# Mutations in a minibinder against a Cylicocyclus nassatus MSP domain

The target was an MSP domain-containing protein from the nematode Cylicocyclus nassatus, of which the sequence used may represent a single domain. Its site consisted mostly of strand residues, with a few from loops.

Target sequence: MALIVSPTTVIFNANGGTALVHLTNPSQTNLAYSIVCLNKQNYHFGKKEGLINAGESKDIKITRTKGPPGKDAFLIQYAIAEEDGNNQQRTSCYVIGVDQIYVNMYAYL

Starting minibinder, 63 residues: GIYEEIKKVDGEIFIKLNAKINDKYFGMSVGLKDPNKSKKEIKKIAKKYKKEFLKHIKEYFSQ

Computed backbone of the complex, before any changes:
Amino acid sequence: MALIVSPTTVIFNANGGTALVHLTNPSQTNLAYSIVCLNKQNYHFGKKEGLINAGESKDIKITRTKGPPGKDAFLIQYAIAEEDGNNQQRTSCYVIGVDQIYVNMYAYL
Amino acid sequence: GIYEEIKKVDGEIFIKLNAKINDKYFGMSVGLKDPNKSKKEIKKIAKKYKKEFLKHIKEYFSQ
Repeated sequence: MALIVSPTTVIFNANGGTALVHLTNPSQTNLAYSIVCLNKQNYHFGKKEGLINAGESKDIKITRTKGPPGKDAFLIQYAIAEEDGNNQQRTSCYVIGVDQIYVNMYAYL
Repeated sequence: GIYEEIKKVDGEIFIKLNAKINDKYFGMSVGLKDPNKSKKEIKKIAKKYKKEFLKHIKEYFSQ
């Protein structure tokens, strides 16, 4: 079951601001996610990795610092969270099948 | 239309503006610096940012 992300296109003021992206796990399995963004200079994420339990929702806060207008994106990678049989919590998306969602970010003056 | 939400995340209040247009989900959010703002002030801020949101959506589709 796919992770639900809203919005998938985020509008920012180029001079900076904050935004929320809502993640929902509608499935009966726990999901691990990670966030990758190439524009680390202008975009900062409150939580870059974590778990979203079955039926749970979380908001990701994104902070943009002042910079030129333009188009960027971040990637949410997610997979079924493994039961920790070796006493390690697996929060990366490389364990069982990795799915991806791109979220576009547009900054305007 | 534009759908407005007031959300509290980590003790901060956010105005979240949402629109679905041509199967795309657009969003713009505003974090409030003063948590003690009245409902009337929040509505005024939301109205201002709703205009900005619409302007930038139009800009997006003009490319």

The binder's third strand paired with the target's backbone from Thr8 to Ile11. Its first and second strands lay against target Leu20, His22, Asp59 and Lys61, and its helix met target Ile11, Asn13, Tyr106 and Tyr108.

Every effect reported here reflects how a model judged its own predicted interface, so structures and outcomes are computed, not measured. All mutations were in the binder, and each mutant was built from and compared with the incumbent, the best design up to that point.

## The second strand and the paired edge

F14I/K16Y came out far behind the starting design in the prediction. Binder Phe14 had packed against target Leu20 and Lys61, while Lys16 only grazed the area around target Ser6 and His22. The model could not place the mutant with confidence. A branched isoleucine may cover less of that surface than a flat ring, although the tyrosine could also have contributed.

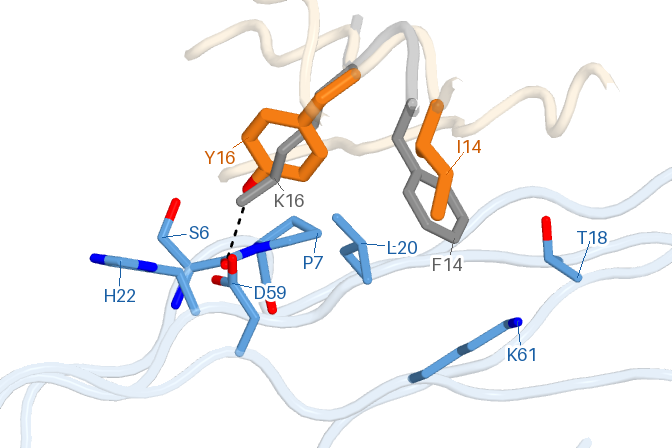
F14I/K16Y near target Leu20, His22 and Lys61, with old side chains in gray, new ones in orange and target residues in blue. The close-ups each come from a single predicted structure, whose polar contacts are dashed; the text goes by what most predictions agree on, which may be fewer bonds.

E12I/K16R was predicted to impair binding severely, and yielded no reliable complex. Arginine preserved the charge at position 16, but isoleucine could not form the salt bridge that binder Glu12 had made with target Lys61, a plausible source of the loss.

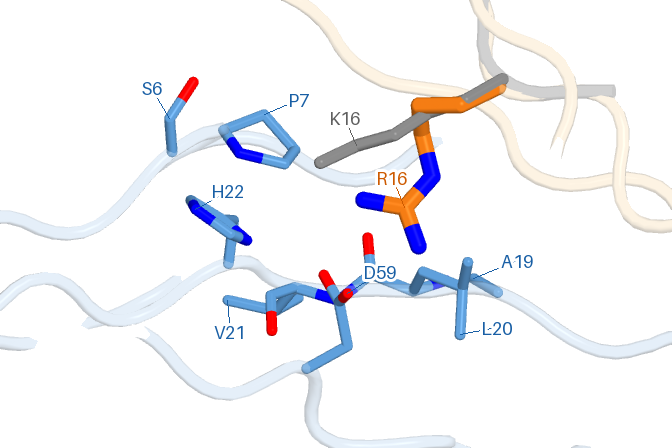
K16R, overlaid on the earlier design's pose, near target Ser6, Leu20 and His22.

Y25Q/Q63I came out about level with the incumbent in the prediction. Like the tyrosine before it, binder Gln25 packed on target Pro7 and paired through its backbone with Thr8 and Thr9, suggesting that the ring was dispensable. Position 63 lost a marginal contact with target Tyr108, and the backbone of binder Gly31 gained a hydrogen bond to target Thr18. Neither mutation was kept.

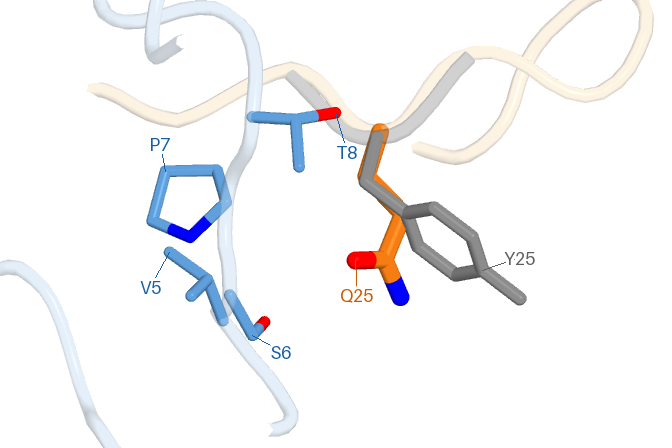
Y25Q beside target Ser6, Pro7 and Thr8.

With F14I/Y25M/E52K, the design fell far behind in the prediction. Its placement was too uncertain for new contacts to be read. Besides changing the residue next to target Pro7, it again removed the binder's Phe14 ring and reversed the charge of Glu52, which had hydrogen-bonded to target Asn13.

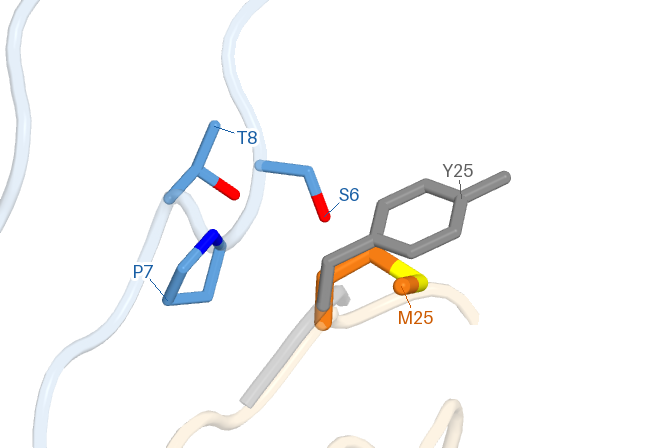
Y25M, superposed on the earlier design's pose, beside target Ser6, Pro7 and Thr8.

F14L/K16E was also predicted to weaken binding greatly, and no dependable pose emerged. Leucine kept binder position 14 hydrophobic but offered target Leu20 and Lys61 no aromatic face. Glutamate at 16 added negative charge in the vicinity of target Asp59, so either mutation could have been responsible.

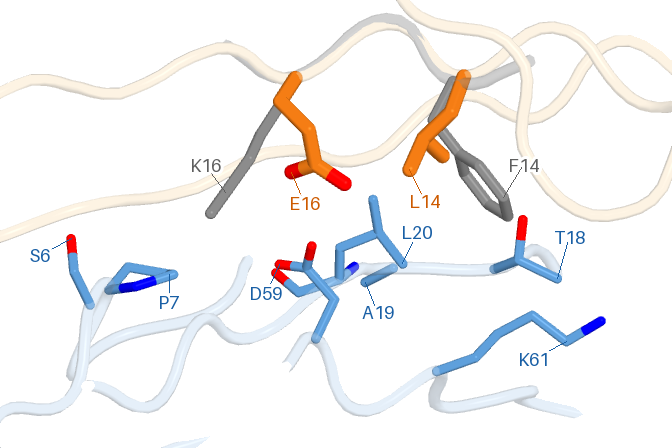
F14L/K16E, laid onto the earlier design's pose, near target Leu20, Asp59 and Lys61.

## The third strand and the helix

M28H/S29W came out far behind in the prediction. Binder Met28 had packed on target Ile11, and Ser29 had rested on target Ala19 while hydrogen-bonding to the Leu20 backbone. The mutant had no well-defined position on the target. Histidine is a more polar partner for isoleucine, and tryptophan may have been too large for the space serine occupied.

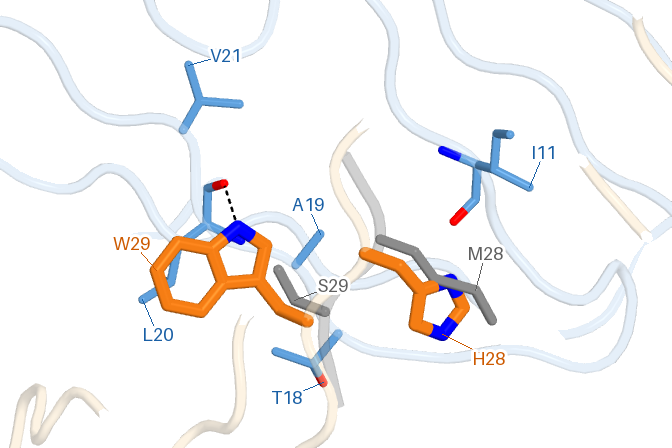
M28H/S29W near target Ile11, Thr18, Ala19 and Leu20.

A large loss of binding was predicted for E52K/H56R, which the model could not dock reliably. On the binder's helix, Glu52 had bonded to target Asn13 and His56 had packed against target Ile11 and Tyr108. Lysine cannot accept a hydrogen bond as glutamate does, and a long, charged arginine may suit that largely hydrophobic surface less well than a compact ring.

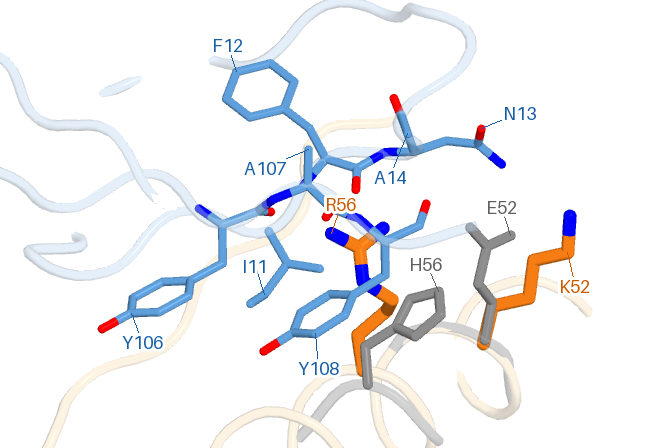
E52K/H56R, overlaid on the earlier design's pose, near target Ile11, Asn13 and Tyr108.

Y25F/Y60S came out behind the incumbent in the prediction. Binder Phe25 retained the backbone pairing and packed on target Ser6 as well as Pro7, and Phe14 gained contact with target Thr18. Binder Ser60 still touched target Tyr106, but the bond from Glu52 to target Asn13 disappeared. That loss, or the smaller surface of serine, may have outweighed the gains.

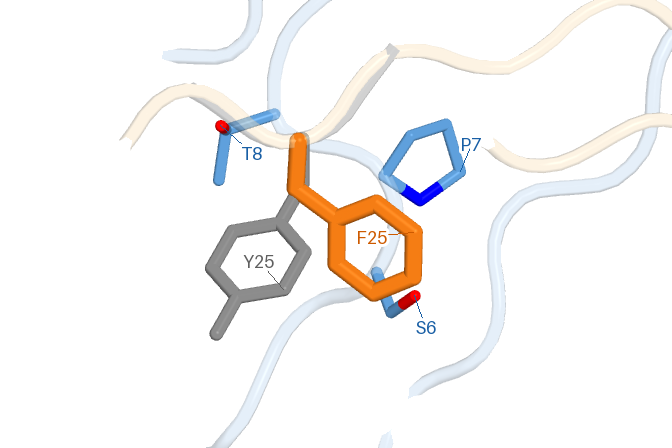
Y25F beside target Ser6, Pro7 and Thr8.

S29T/E52A was predicted to impair binding substantially. Binder Thr29 reproduced serine's contacts with target Ala19 and the Leu20 backbone, whereas Ala52 made no lasting contact. The missing bond to target Asn13 was the visible difference, though a cost from threonine's extra methyl group could not be excluded.

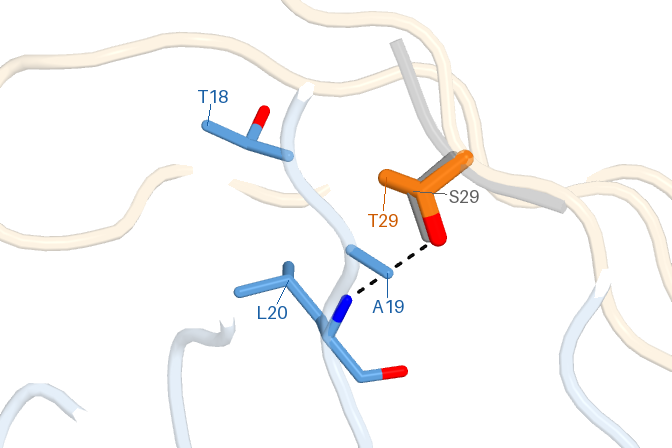
S29T against target Thr18, Ala19 and Leu20.

S29A/G31D/Y60F came out ahead in the prediction and became the incumbent, with all three mutations carried forward. Binder Ala29 gave up serine's bond to the target Leu20 backbone, stayed on Ala19, and hydrogen-bonded through its own backbone to both the backbone and side chain of target Thr18. The backbone of Asp31 also bonded to Thr18, which Gly31 had only brushed. Binder Phe60 kept the packing on target Tyr106 and added a backbone hydrogen bond to Tyr108, while Lys7 lost its bond to target His22. Closer strand pairing may have explained the gain, but no mutation could be credited alone.

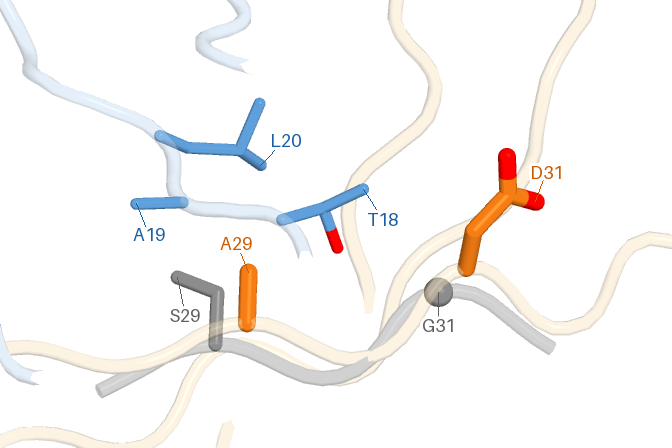
S29A/G31D alongside target Thr18, Ala19 and Leu20.

## The surface around target Leu20 and Lys61

K7D/F26Y/A29K finished far behind the new incumbent in the prediction, without a trustworthy pose. Binder Lys7 had packed on target Leu20 and formed a salt bridge with Asp59, which an aspartate would be expected to repel. The mutant also added a hydroxyl to the ring lying on target Thr9 and Ile11, and put a long, charged side chain where alanine had sat close to target Ala19.

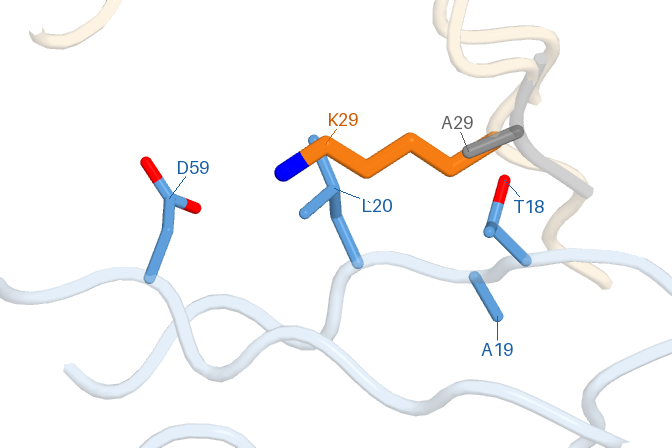
A29K, superposed on the earlier design's pose, near target Thr18, Ala19, Leu20 and Asp59.

E12I/F53Y was predicted to impair binding sharply, and its placement was again uncertain. The binder lost the acid that paired with target Lys61, and Phe53, which had packed on target Ile11, acquired a hydroxyl that might be costly to bury.

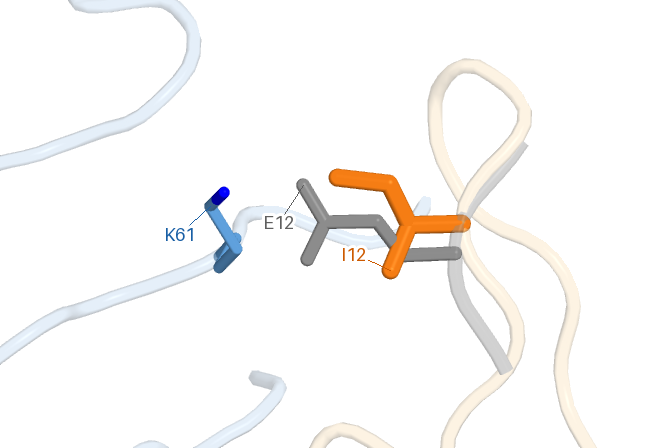
E12I next to target Lys61.

The prediction put E12D/F14E/A29S far behind, with no convincing complex. Aspartate retained the charge at binder position 12 but had less reach toward target Lys61. Glutamate at 14 could in principle pair with that lysine, but sacrificed the ring on target Leu20. Serine reversed a mutation from the set that had brought the backbone bonds to target Thr18.

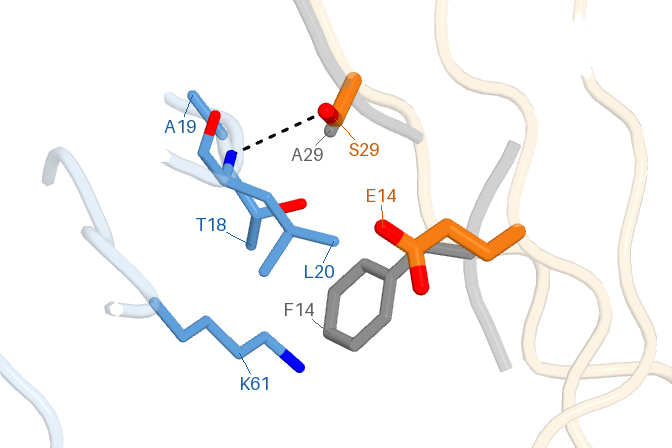
F14E/A29S near target Thr18, Ala19, Leu20 and Lys61.

## The periphery and center of the site

K16R/F60G was predicted to cause a large drop in binding. Binder Lys16 had packed on target Leu20 in the incumbent; arginine instead hydrogen-bonded to the side chain and backbone of target Ser6, and Lys7 regained its bond to target His22. Binder Gly60 kept the backbone bond to target Tyr108 but no longer packed on Tyr106. Positions 29 and 31 also lost their bonds to target Thr18. The new polar contacts apparently did not compensate for the lost packing and pairing.

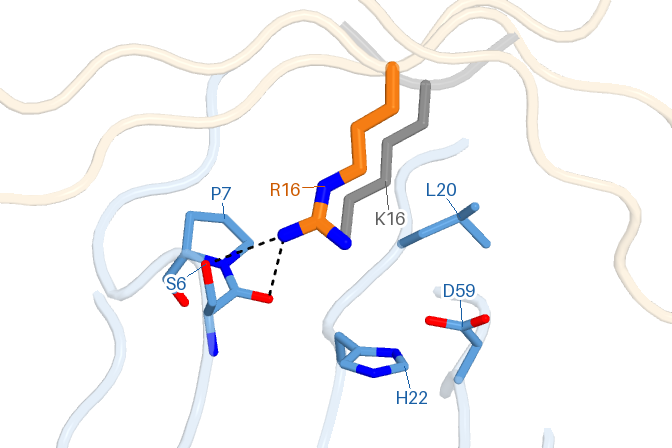
K16R near target Ser6, Leu20 and His22.

E4D/Y25A was predicted to improve binding, and both mutations passed into the new incumbent. Binder position 4 had no persistent target contact before or after. Ala25 only skimmed target Pro7, Thr8 and Thr9, losing tyrosine's packing and backbone bonds. Elsewhere, binder Ala29 gained packing on target Leu20, while Asp31 lost its bond to target Thr18. The binder may have settled slightly differently, but the contacts did not clearly explain the gain.

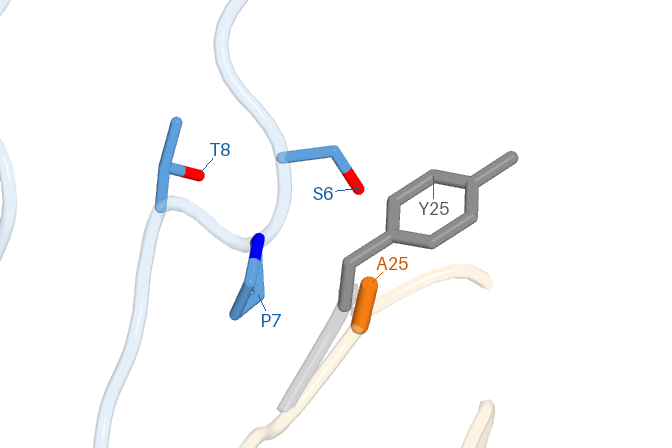
Y25A beside target Ser6, Pro7 and Thr8.

F14W/M28I/D31S came out far behind that incumbent in the prediction. Binder Trp14 covered target Thr18, Leu20 and Lys61 as phenylalanine had, and position 31 remained barely involved. Ile28 kept methionine's contact with target Ile11 but lost the one with Phe12. Binder Asp10 replaced Glu12 as the partner of target Lys61, and Lys16 left target Leu20. New hydrogen bonds, from binder Ala25 and His56 to the backbones of target Thr9 and Leu109 respectively, did not offset these losses. The larger ring may have displaced its neighbors, or the shorter residue at 28 may have loosened the fit.

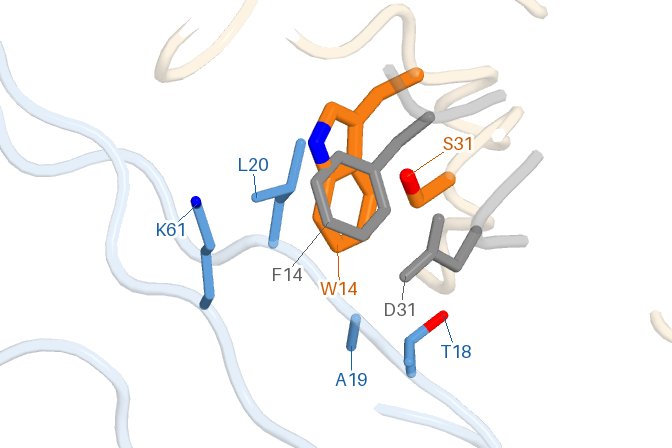
F14W/D31S near target Thr18, Ala19, Leu20 and Lys61.

## The interface as a whole

The best design carried E4D/Y25A/S29A/G31D/Y60F. It came out far ahead of the starting design in the prediction, and its interface was modelled with confidence.

Final sequence: GIYDEIKKVDGEIFIKLNAKINDKAFGMAVDLKDPNKSKKEIKKIAKKYKKEFLKHIKEFFSQ

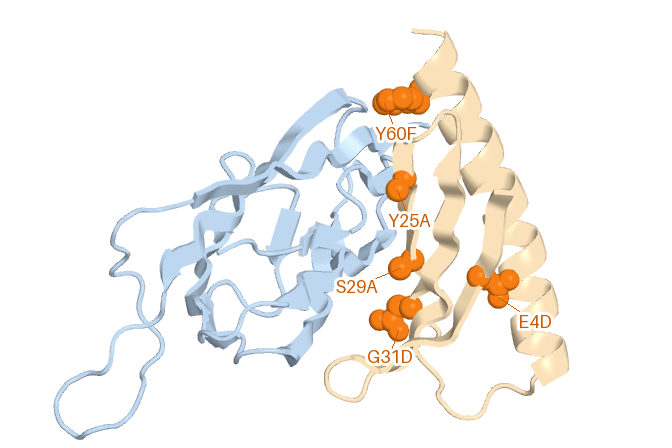
The whole final complex, with the target in pale blue, the binder in pale orange and side chains that differ from the start as orange spheres.

Because every mutant combined mutations, the preferences at individual positions remained inferences. The predictions favored a binder strand paired with target Thr9 and Ile11 through Gly27, and with Thr18 through a small alanine at 29. Around target Ile11 they favored hydrophobic packing from binder Phe26, Met28 and Phe53, together with His56. Target Leu20 was best served by binder Phe14, flanked by Val9 and the long side chains of Lys7 and Lys16.

At the margins, the predictions favored binder Lys7 opposite target Asp59, Glu12 opposite Lys61, Glu52 bonded to Asn13, and an aromatic residue at 60 against Tyr106, with His56 and Glu59 on Tyr108. Position 25 needed no large side chain. The changes to avoid, on this evidence, were replacing Phe14, Lys16 or Met28, removing or reversing the marginal charges, adding bulk at 29, and stripping the ring from position 60.